# A nanobody against a Chitinophaga STAS domain protein

The site on this STAS domain-containing protein from Chitinophaga posed a problem of mixed chemistry. Along a largely helical surface, leucines and methionines lay among acidic residues, so a binder had to cover nonpolar side chains while leaving nearby carboxylates with water or polar partners.

Target sequence: MKFKIDTKEKIVVFSPEVDSLDANMSDTLFSTITSLSELNGRNLILDLSFVKNFDDKGLEDILAVYQHMYDTNHSCAITGVNTTLTVTLKEAGGEMLNLAPTMAEAIDLVMMEELERELLDGLE

Starting nanobody: QLQLVESGGGLVQAGGSMRLSCAASGSISGYVYGWHRQAPGKQRELVAAIGNKKTYYDDSVKGRFTISRDNTKNTVYLQMNSLKVEDTAVYYCARMDGLGIGSNYWGQGTQVTVSS

Here is the predicted structure of the unmutated complex.
Amino acid sequence: MKFKIDTKEKIVVFSPEVDSLDANMSDTLFSTITSLSELNGRNLILDLSFVKNFDDKGLEDILAVYQHMYDTNHSCAITGVNTTLTVTLKEAGGEMLNLAPTMAEAIDLVMMEELERELLDGLE
Amino acid sequence: QLQLVESGGGLVQAGGSMRLSCAASGSISGYVYGWHRQAPGKQRELVAAIGNKKTYYDDSVKGRFTISRDNTKNTVYLQMNSLKVEDTAVYYCARMDGLGIGSNYWGQGTQVTVSS
């Protein structure tokens, strides 16, 4: 899968450089992202600004990556999604899905959740 | 400049219920908010907190108090049920931006008095 990565102190920005996320791809987002050593100890931002379409398999792949981040006690936000695909993602992921209209808002969401974990997990 | 205004406090008999509200002057979305209380002669203590994905309750209030939020109204709530005399305190709303009291943005507080 063709992609761009930008690594920050607490965040990896992953940008698939493909027109479609679909069942015809040889590699999944999940397999590609979970093999990145840069992701260790970091939150994820999925920048889908190159993606014009996804099918049901691509949607499942996006949601699997999203859920993986929370399963590993980190956060994920999705940005760069066109209007049509935003509706599809909201319907499938629900109200708790971190969809942000801008990169700045995506960064804010994951970093606020990082602070939330710092503040609240230590109290239990 | 963030302003937090608490309301809903007052006098209630033991076993009763009360709902506190905290109105913020700006968006609350994404931030961690907490209710703290200070009883006479005691230090201010965190009672409950709510973030984007997580909540916290002090053991003394678990099962009796519920923290909630309405992002469209920029308001945080504390529903207090089965109130005890020991719950008597000034209750403060806070936006919690870091560890410790010095990192918080505070409201003025609202008095809750539970009579036996």
């Amino acid at each position: 899968m063709k992609f761009k990565i930008d690594t920050k102190e607490k965040i990896v920005v992953f940008s698939p450089e493909v027109d479609s996320l679909d069942a015809n791809m040889s590699d999944t987002l999940f397999s590609t992202i979970t093999s990145l050593s840069e992701l260790n100890g970091r939150n994820l931002i999925l920048d889908l600004s190159f993606v014009k379409n996804f099918d049901d398999k691509g949607l499942e792949d996006i949601l699997a990556v999203y859920q993986h981040m929370y399963d590993t006690n980190h956060s994920c936000a999705i940005t760069g999604v066109n209007t049509t695909l935003t509706v599809t993602l909201k319907e499938a992921g629900g109200e708790m899905l971190n969809l942000a209209p801008t990169m700045a808002e995506a960064i804010d969401l994951v970093m606020m959740e990082e602070l939330e974990r710092e503040l609240l997990d230590g109290l239990e | 400049q963030l302003q937090l205004v608490e309301s809903g406090g007052g006098l209630v008999q033991a076993g009763g219920s009360m709902r506190l509200s905290c109105a913020a002057s700006g968006s609350i979305s994404g931030y961690v908010y907490g209710w703290h209380r200070q009883a006479p002669g005691k230090q201010r203590e965190l009672v409950a907190a709510i973030g984007n994905k997580k909540t916290y309750y002090d053991d003394s209030v678990k099962g009796r108090f519920t923290i909630s939020r309405d992002n469209t109204k920029n308001t945080v709530y504390l529903q207090m049920n089965s109130l005890k005399v020991e719950d008597t305190a000034v209750y403060y709303c806070a936006r919690m931006d870091g560890l410790g009291i010095g990192s918080n943005y505070w409201g003025q507080g609202t008095q809750v008095t539970v009579s036996s």

All structures and binding changes described here were computed rather than measured. Residues are numbered sequentially along each chain, not by an antibody scheme.

At the outset, the binder's CDR2 made polar contacts around target Glu113 and Glu116, while CDR1 and CDR3 rested against the same helical stretch.

## Round 1: K54N

The prediction for K54N was much worse binding. Binder Lys54 had lain against target Glu116 and Arg117 and formed a salt bridge with Asp121. With the shorter, neutral asparagine, no reliable complex could be modelled, suggesting that reach or charge mattered.

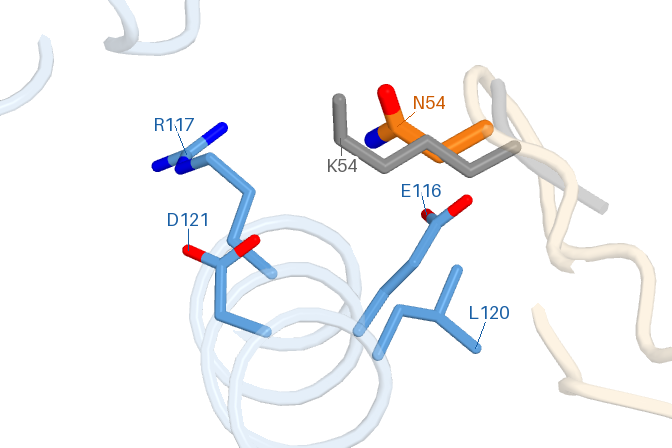
K54N near target Glu116, Arg117 and Asp121, with the old side chain gray, the new one orange and target residues blue. Dashes in these pictures mark polar contacts in a single prediction; the description keeps to bonds found in a majority of the models.

## Round 2: D97R

Predicted binding with D97R worsened sharply. Asp97, in the binder's CDR3, had only grazed target Leu115, and the variant had no dependable pose. So marginal a contact did not explain the loss.

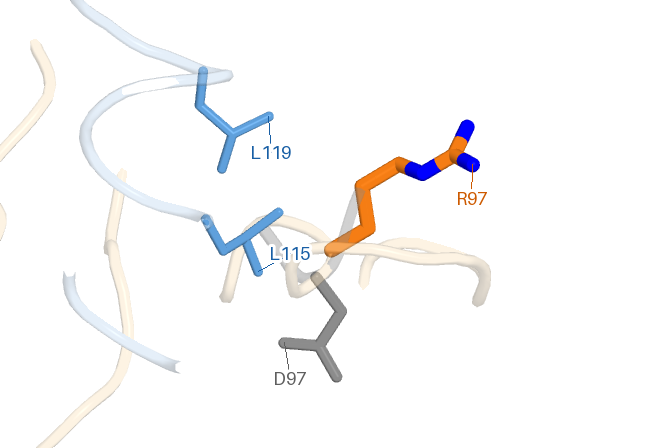
D97R laid onto the earlier pose, beside target Leu115 and Leu119.

## Round 3: Y56A

Introduced into CDR2, Y56A was a large setback for modelled binding. Binder Tyr56 had rested on target Leu123. Alanine touched both Leu120 and Leu123, and other nonpolar contacts appeared, but binder Lys54 lost its salt bridge. The new contacts apparently could not replace the aromatic ring.

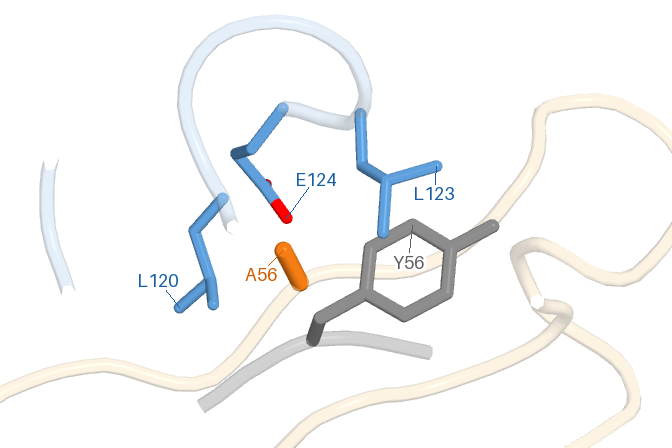
Y56A with target Leu120, Leu123 and Glu124.

## Round 4: T55E

In the computed complex, T55E was essentially affinity-neutral and was not kept. Threonine and glutamate alike merely brushed target Glu124, consistent with a peripheral position.

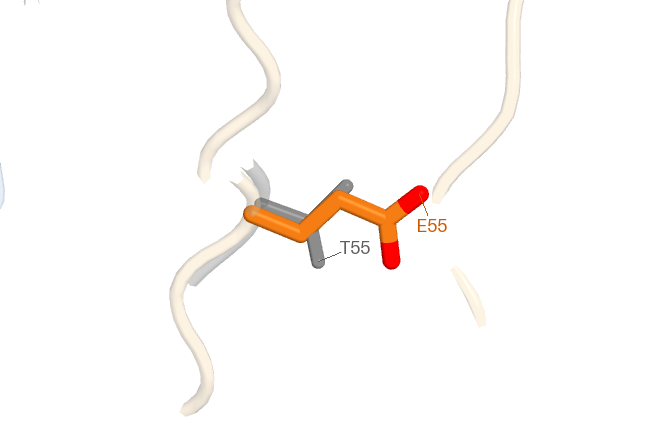
T55E, with no target residue close enough to be drawn.

## Round 5: V32Y

What V32Y did was greatly reduce predicted binding. Val32, in the binder's CDR1, had sat against target Glu116 and Leu119. Tyrosine gave no credible complex, perhaps because its ring needed more room.

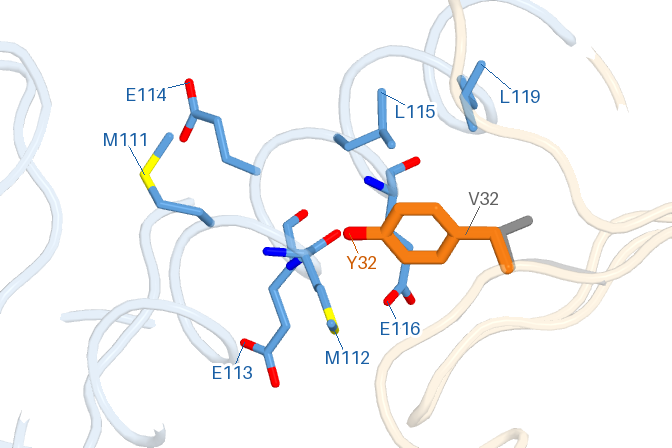
V32Y laid onto the earlier pose, near target Leu115, Glu116 and Leu119.

## Round 6: K53Y

For K53Y, the prediction was little difference. Binder Lys53 had formed a salt bridge with target Glu113 and hydrogen bonds to target Asn98 and the backbone of target Met96. Tyrosine gave these up, but kept the backbone hydrogen bond to Glu116, still touched Tyr70 and gained a hydrogen bond to Arg117. The exchange seemed roughly even, and lysine stayed.

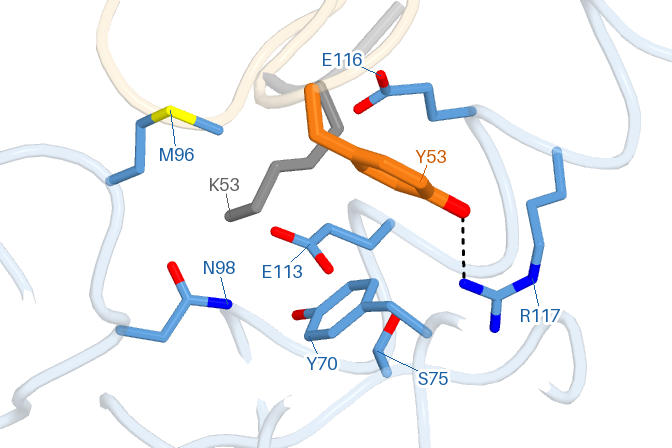
K53Y among target Tyr70, Asn98, Glu113, Glu116 and Arg117.

## Round 7: Y56R

Modelled binding with Y56R fell steeply, and no trustworthy pose emerged. Taken with the alanine result, this suggested that target Leu123 was better served by a broad aromatic face than by a small or charged side chain.

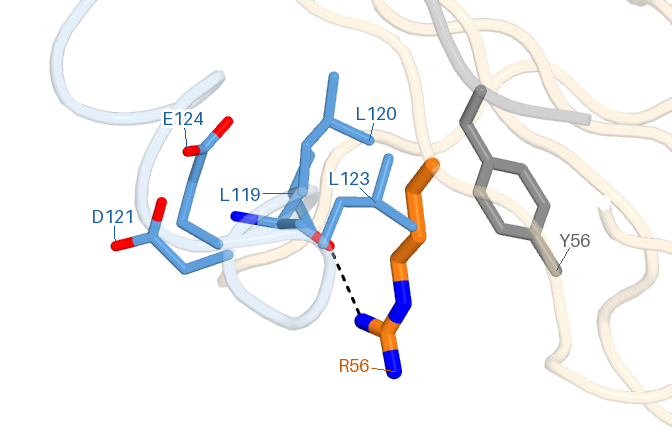
Y56R near target Leu120, Asp121 and Leu123.

## Round 8: N52L

In this binder, N52L was a severe setback for predicted binding. Binder Asn52 had hydrogen-bonded to target Glu113 and, through its backbone, to Glu116. Leucine's side chain cannot donate a hydrogen bond, which may explain why the variant could not be placed reliably.

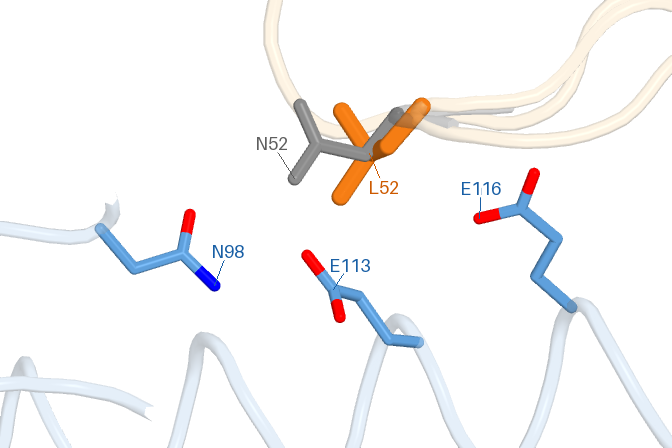
N52L with target Asn98, Glu113 and Glu116.

## Round 9: G51N

The G51N variant was strongly affinity-reducing in the model. Binder Gly51 had scarcely touched target Glu116 and Leu120, yet asparagine left no convincing complex. The loop may have needed glycine's small size or unusual backbone freedom.

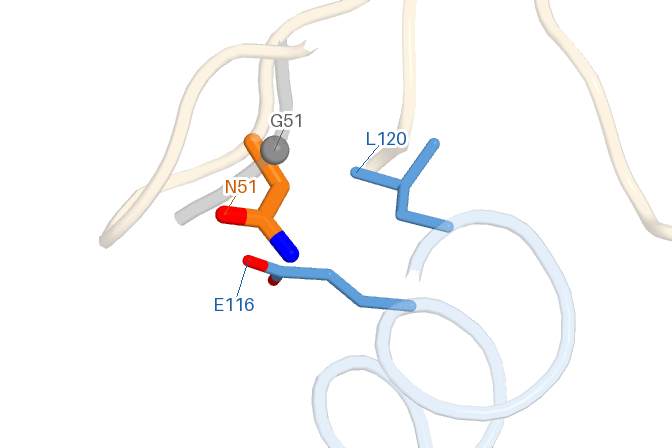
G51N laid onto the earlier pose, beside target Glu116 and Leu120.

## Round 10: G51P

The effect of G51P was a deep cut in expected binding, again without a dependable pose. Proline restricts the backbone and removes its amide hydrogen, either of which could have disturbed the neighbouring CDR2 contacts.

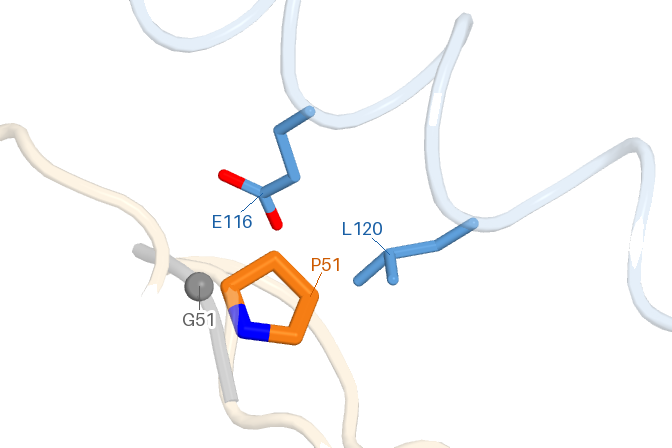
G51P superimposed on the earlier pose, with target Glu116 and Leu120.

## Round 11: N52H

The computed verdict on N52H was worse binding. Histidine preserved the hydrogen bonds to target Glu113 and Glu116, added one to Asn98 and reached Leu109 and Met112. Meanwhile, binder Lys53 traded its bond to target Asn98 for one to Tyr66, and binder Tyr31 left target Met112. Retained hydrogen bonding may have made histidine less damaging than leucine, although its bulk seemed to unsettle its neighbours.

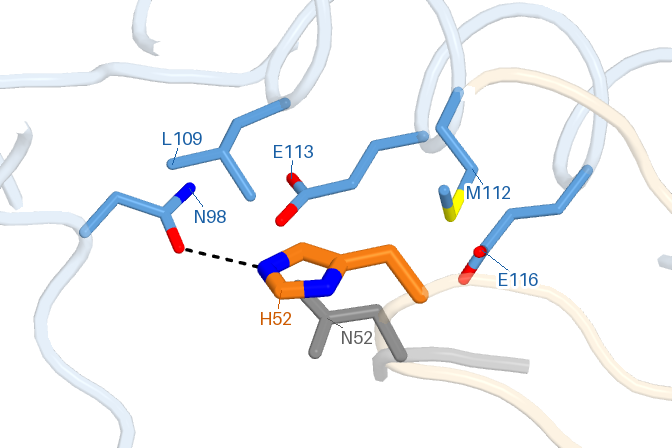
N52H among target Asn98, Leu109, Met112 and Glu113.

## Round 12: G51S

Predicted binding with G51S deteriorated greatly. Even serine gave no reliable complex, strengthening the inference that binder Gly51 mattered for loop shape or clearance rather than for its faint contacts.

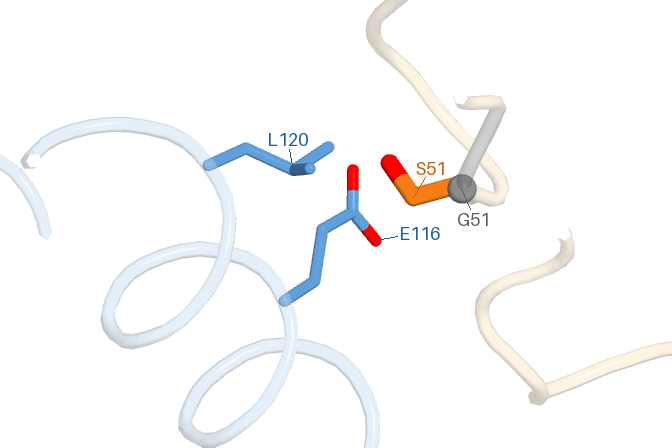
G51S laid onto the earlier pose, near target Glu116 and Leu120.

## Round 13: K53W

Placed in CDR2, K53W was a major setback for computed binding. Lysine's polar network around target Asn98 and Glu113 gave way to no credible pose. Since tyrosine had been tolerated, the indole's size or shape was a likelier cause than lost charge.

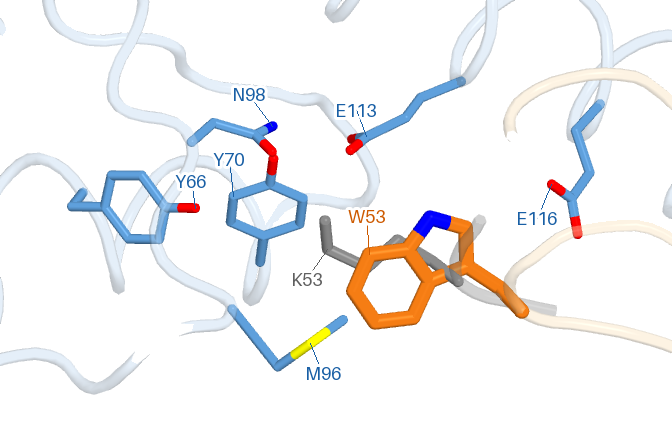
K53W near target Tyr66, Tyr70, Asn98 and Glu113.

## Round 14: M96R

For the modelled complex, M96R was strongly affinity-reducing. The binder's Met96, in CDR3, had lightly touched target Leu115 and Leu119. The variant could not be positioned with confidence, possibly because a charge was costly beside those leucines. The starting sequence remained the best design so far.

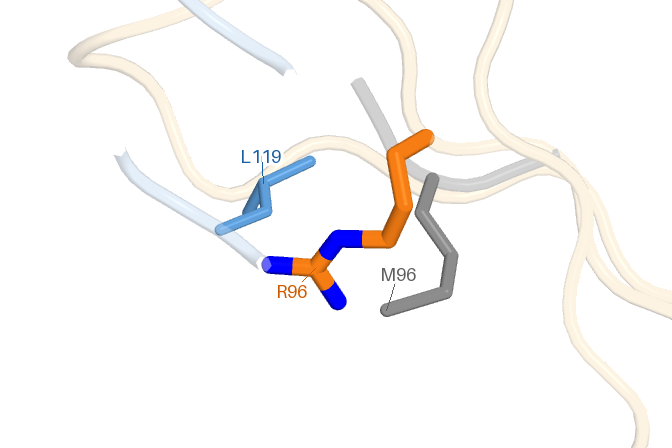
M96R laid onto the earlier pose, beside target Leu119.

## Round 15: A49W

What A49W did was boost predicted binding. Binder Ala49, in CDR2, had hardly reached target Leu120, whereas tryptophan lay across Glu116, Leu119 and Leu120. Residues three or four apart share a helical face, and the broad indole plausibly covered nonpolar surface that alanine had left open.

The surroundings adjusted too. Binder Val32 moved from target Glu116 and Leu119 to Leu115. Binder Asn52 gained a hydrogen bond to target Asn98 and contact with Met112, which binder Tyr31 relinquished. This variant became the best design so far.

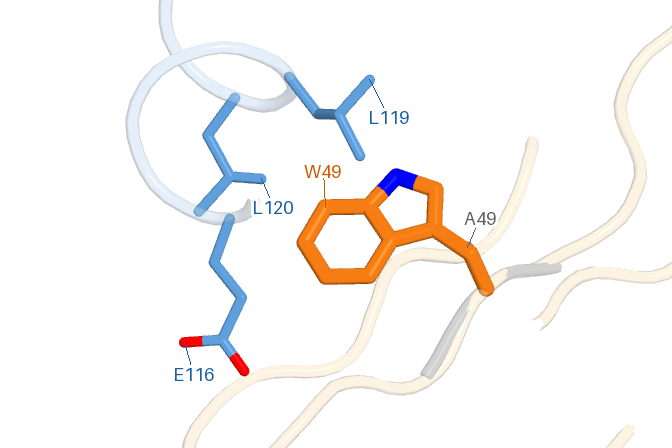
A49W with target Glu116, Leu119 and Leu120, the old binder laid onto the new pose.

## Round 16: G30L

For G30L, added to the Trp49 design, the prediction was better binding. Gly30, in the binder's CDR1, had only skimmed target Asp108 and Met112. Leucine settled against Asp108 and Leu109, probably extending the buried surface along the helix. Both mutations were carried forward.

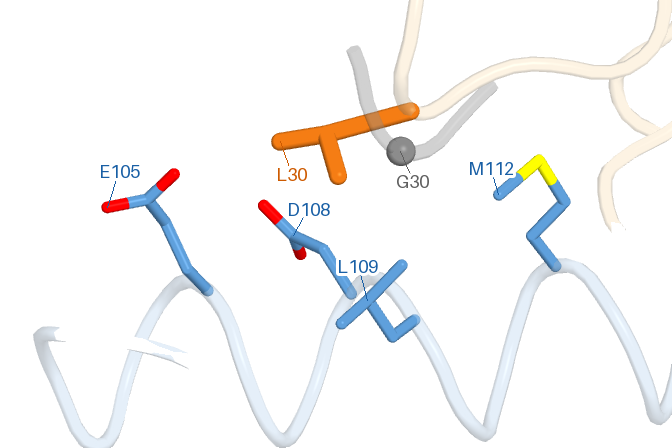
G30L near target Glu105, Asp108, Leu109 and Met112.

## Round 17: V32Y

Expected binding with V32Y, now alongside Leu30 and Trp49, worsened drastically. Binder Val32 had been resting on target Leu115, and tyrosine again yielded no reliable pose. The same result in both backgrounds pointed to limited space.

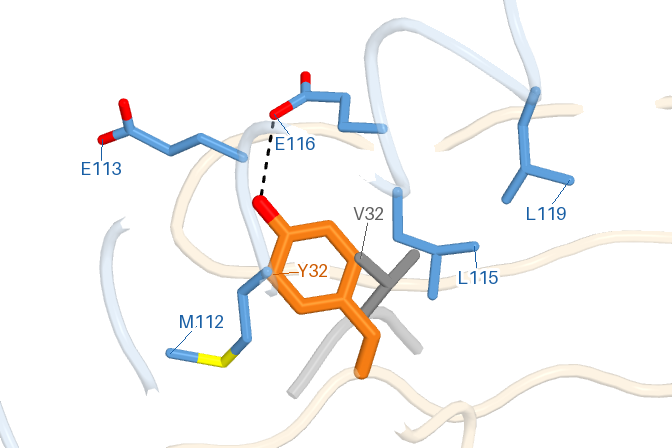
V32Y among target Met112, Leu115, Glu116 and Leu119.

## Round 18: W49F

Introduced into the best design so far, W49F was about neutral for predicted binding. Phenylalanine still covered target Leu119 and Leu120 but no longer Glu116, while binder Leu99 exchanged target Glu118 for Gly122 and Leu123. Aromatic cover of the leucine pair thus seemed the important feature. Tryptophan was retained.

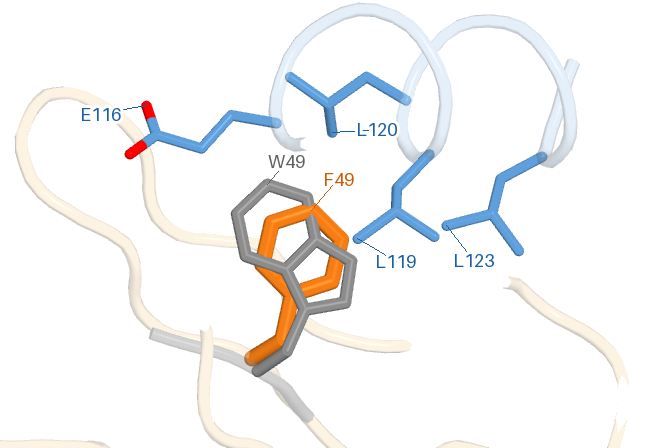
W49F with target Glu116, Leu119, Leu120 and Leu123.

## The design with G30L and A49W

The best design overall carried G30L and A49W. It was predicted to bind better than the starting nanobody, with moderate confidence in the modelled interface.

Final sequence: QLQLVESGGGLVQAGGSMRLSCAASGSISLYVYGWHRQAPGKQRELVAWIGNKKTYYDDSVKGRFTISRDNTKNTVYLQMNSLKVEDTAVYYCARMDGLGIGSNYWGQGTQVTVSS

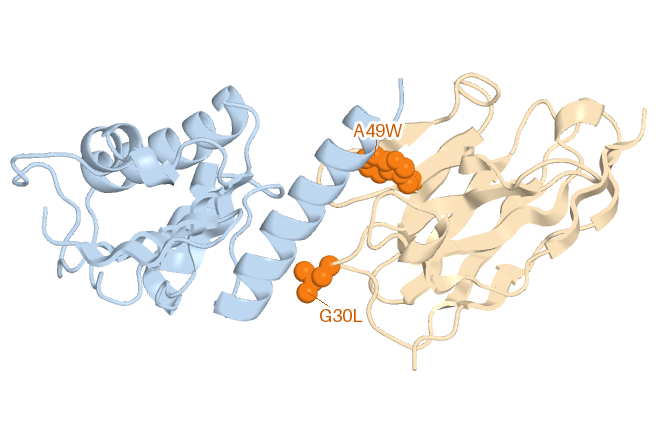
The final complex, with the target pale blue, the binder pale orange and the G30L and A49W side chains as orange spheres.

## What this target wanted from a binder

The predictions favored a polar CDR2 centre flanked by nonpolar packing. Binder Asn52 and Lys53 supplied hydrogen bonds to target Asn98, Glu113 and Glu116, although tyrosine could serve at position 53. Binder Lys54 was preferred to asparagine and finished against target Glu116 and Leu120, without its original salt bridge. Around this centre, the favored binder residues were an aromatic at 49 over target Leu119 and Leu120, tyrosine at 56 against Leu120 and Leu123, and leucine at 30 beside Leu109.

The predictions argued against replacing binder Gly51, and against tyrosine at 32, leucine or histidine at 52, tryptophan at 53, alanine at 56, and arginine at 56, 96 or 97. Both modelled gains came from enlarging a small residue near target leucines, but Gly51 showed that sparse contact alone did not mean room to grow.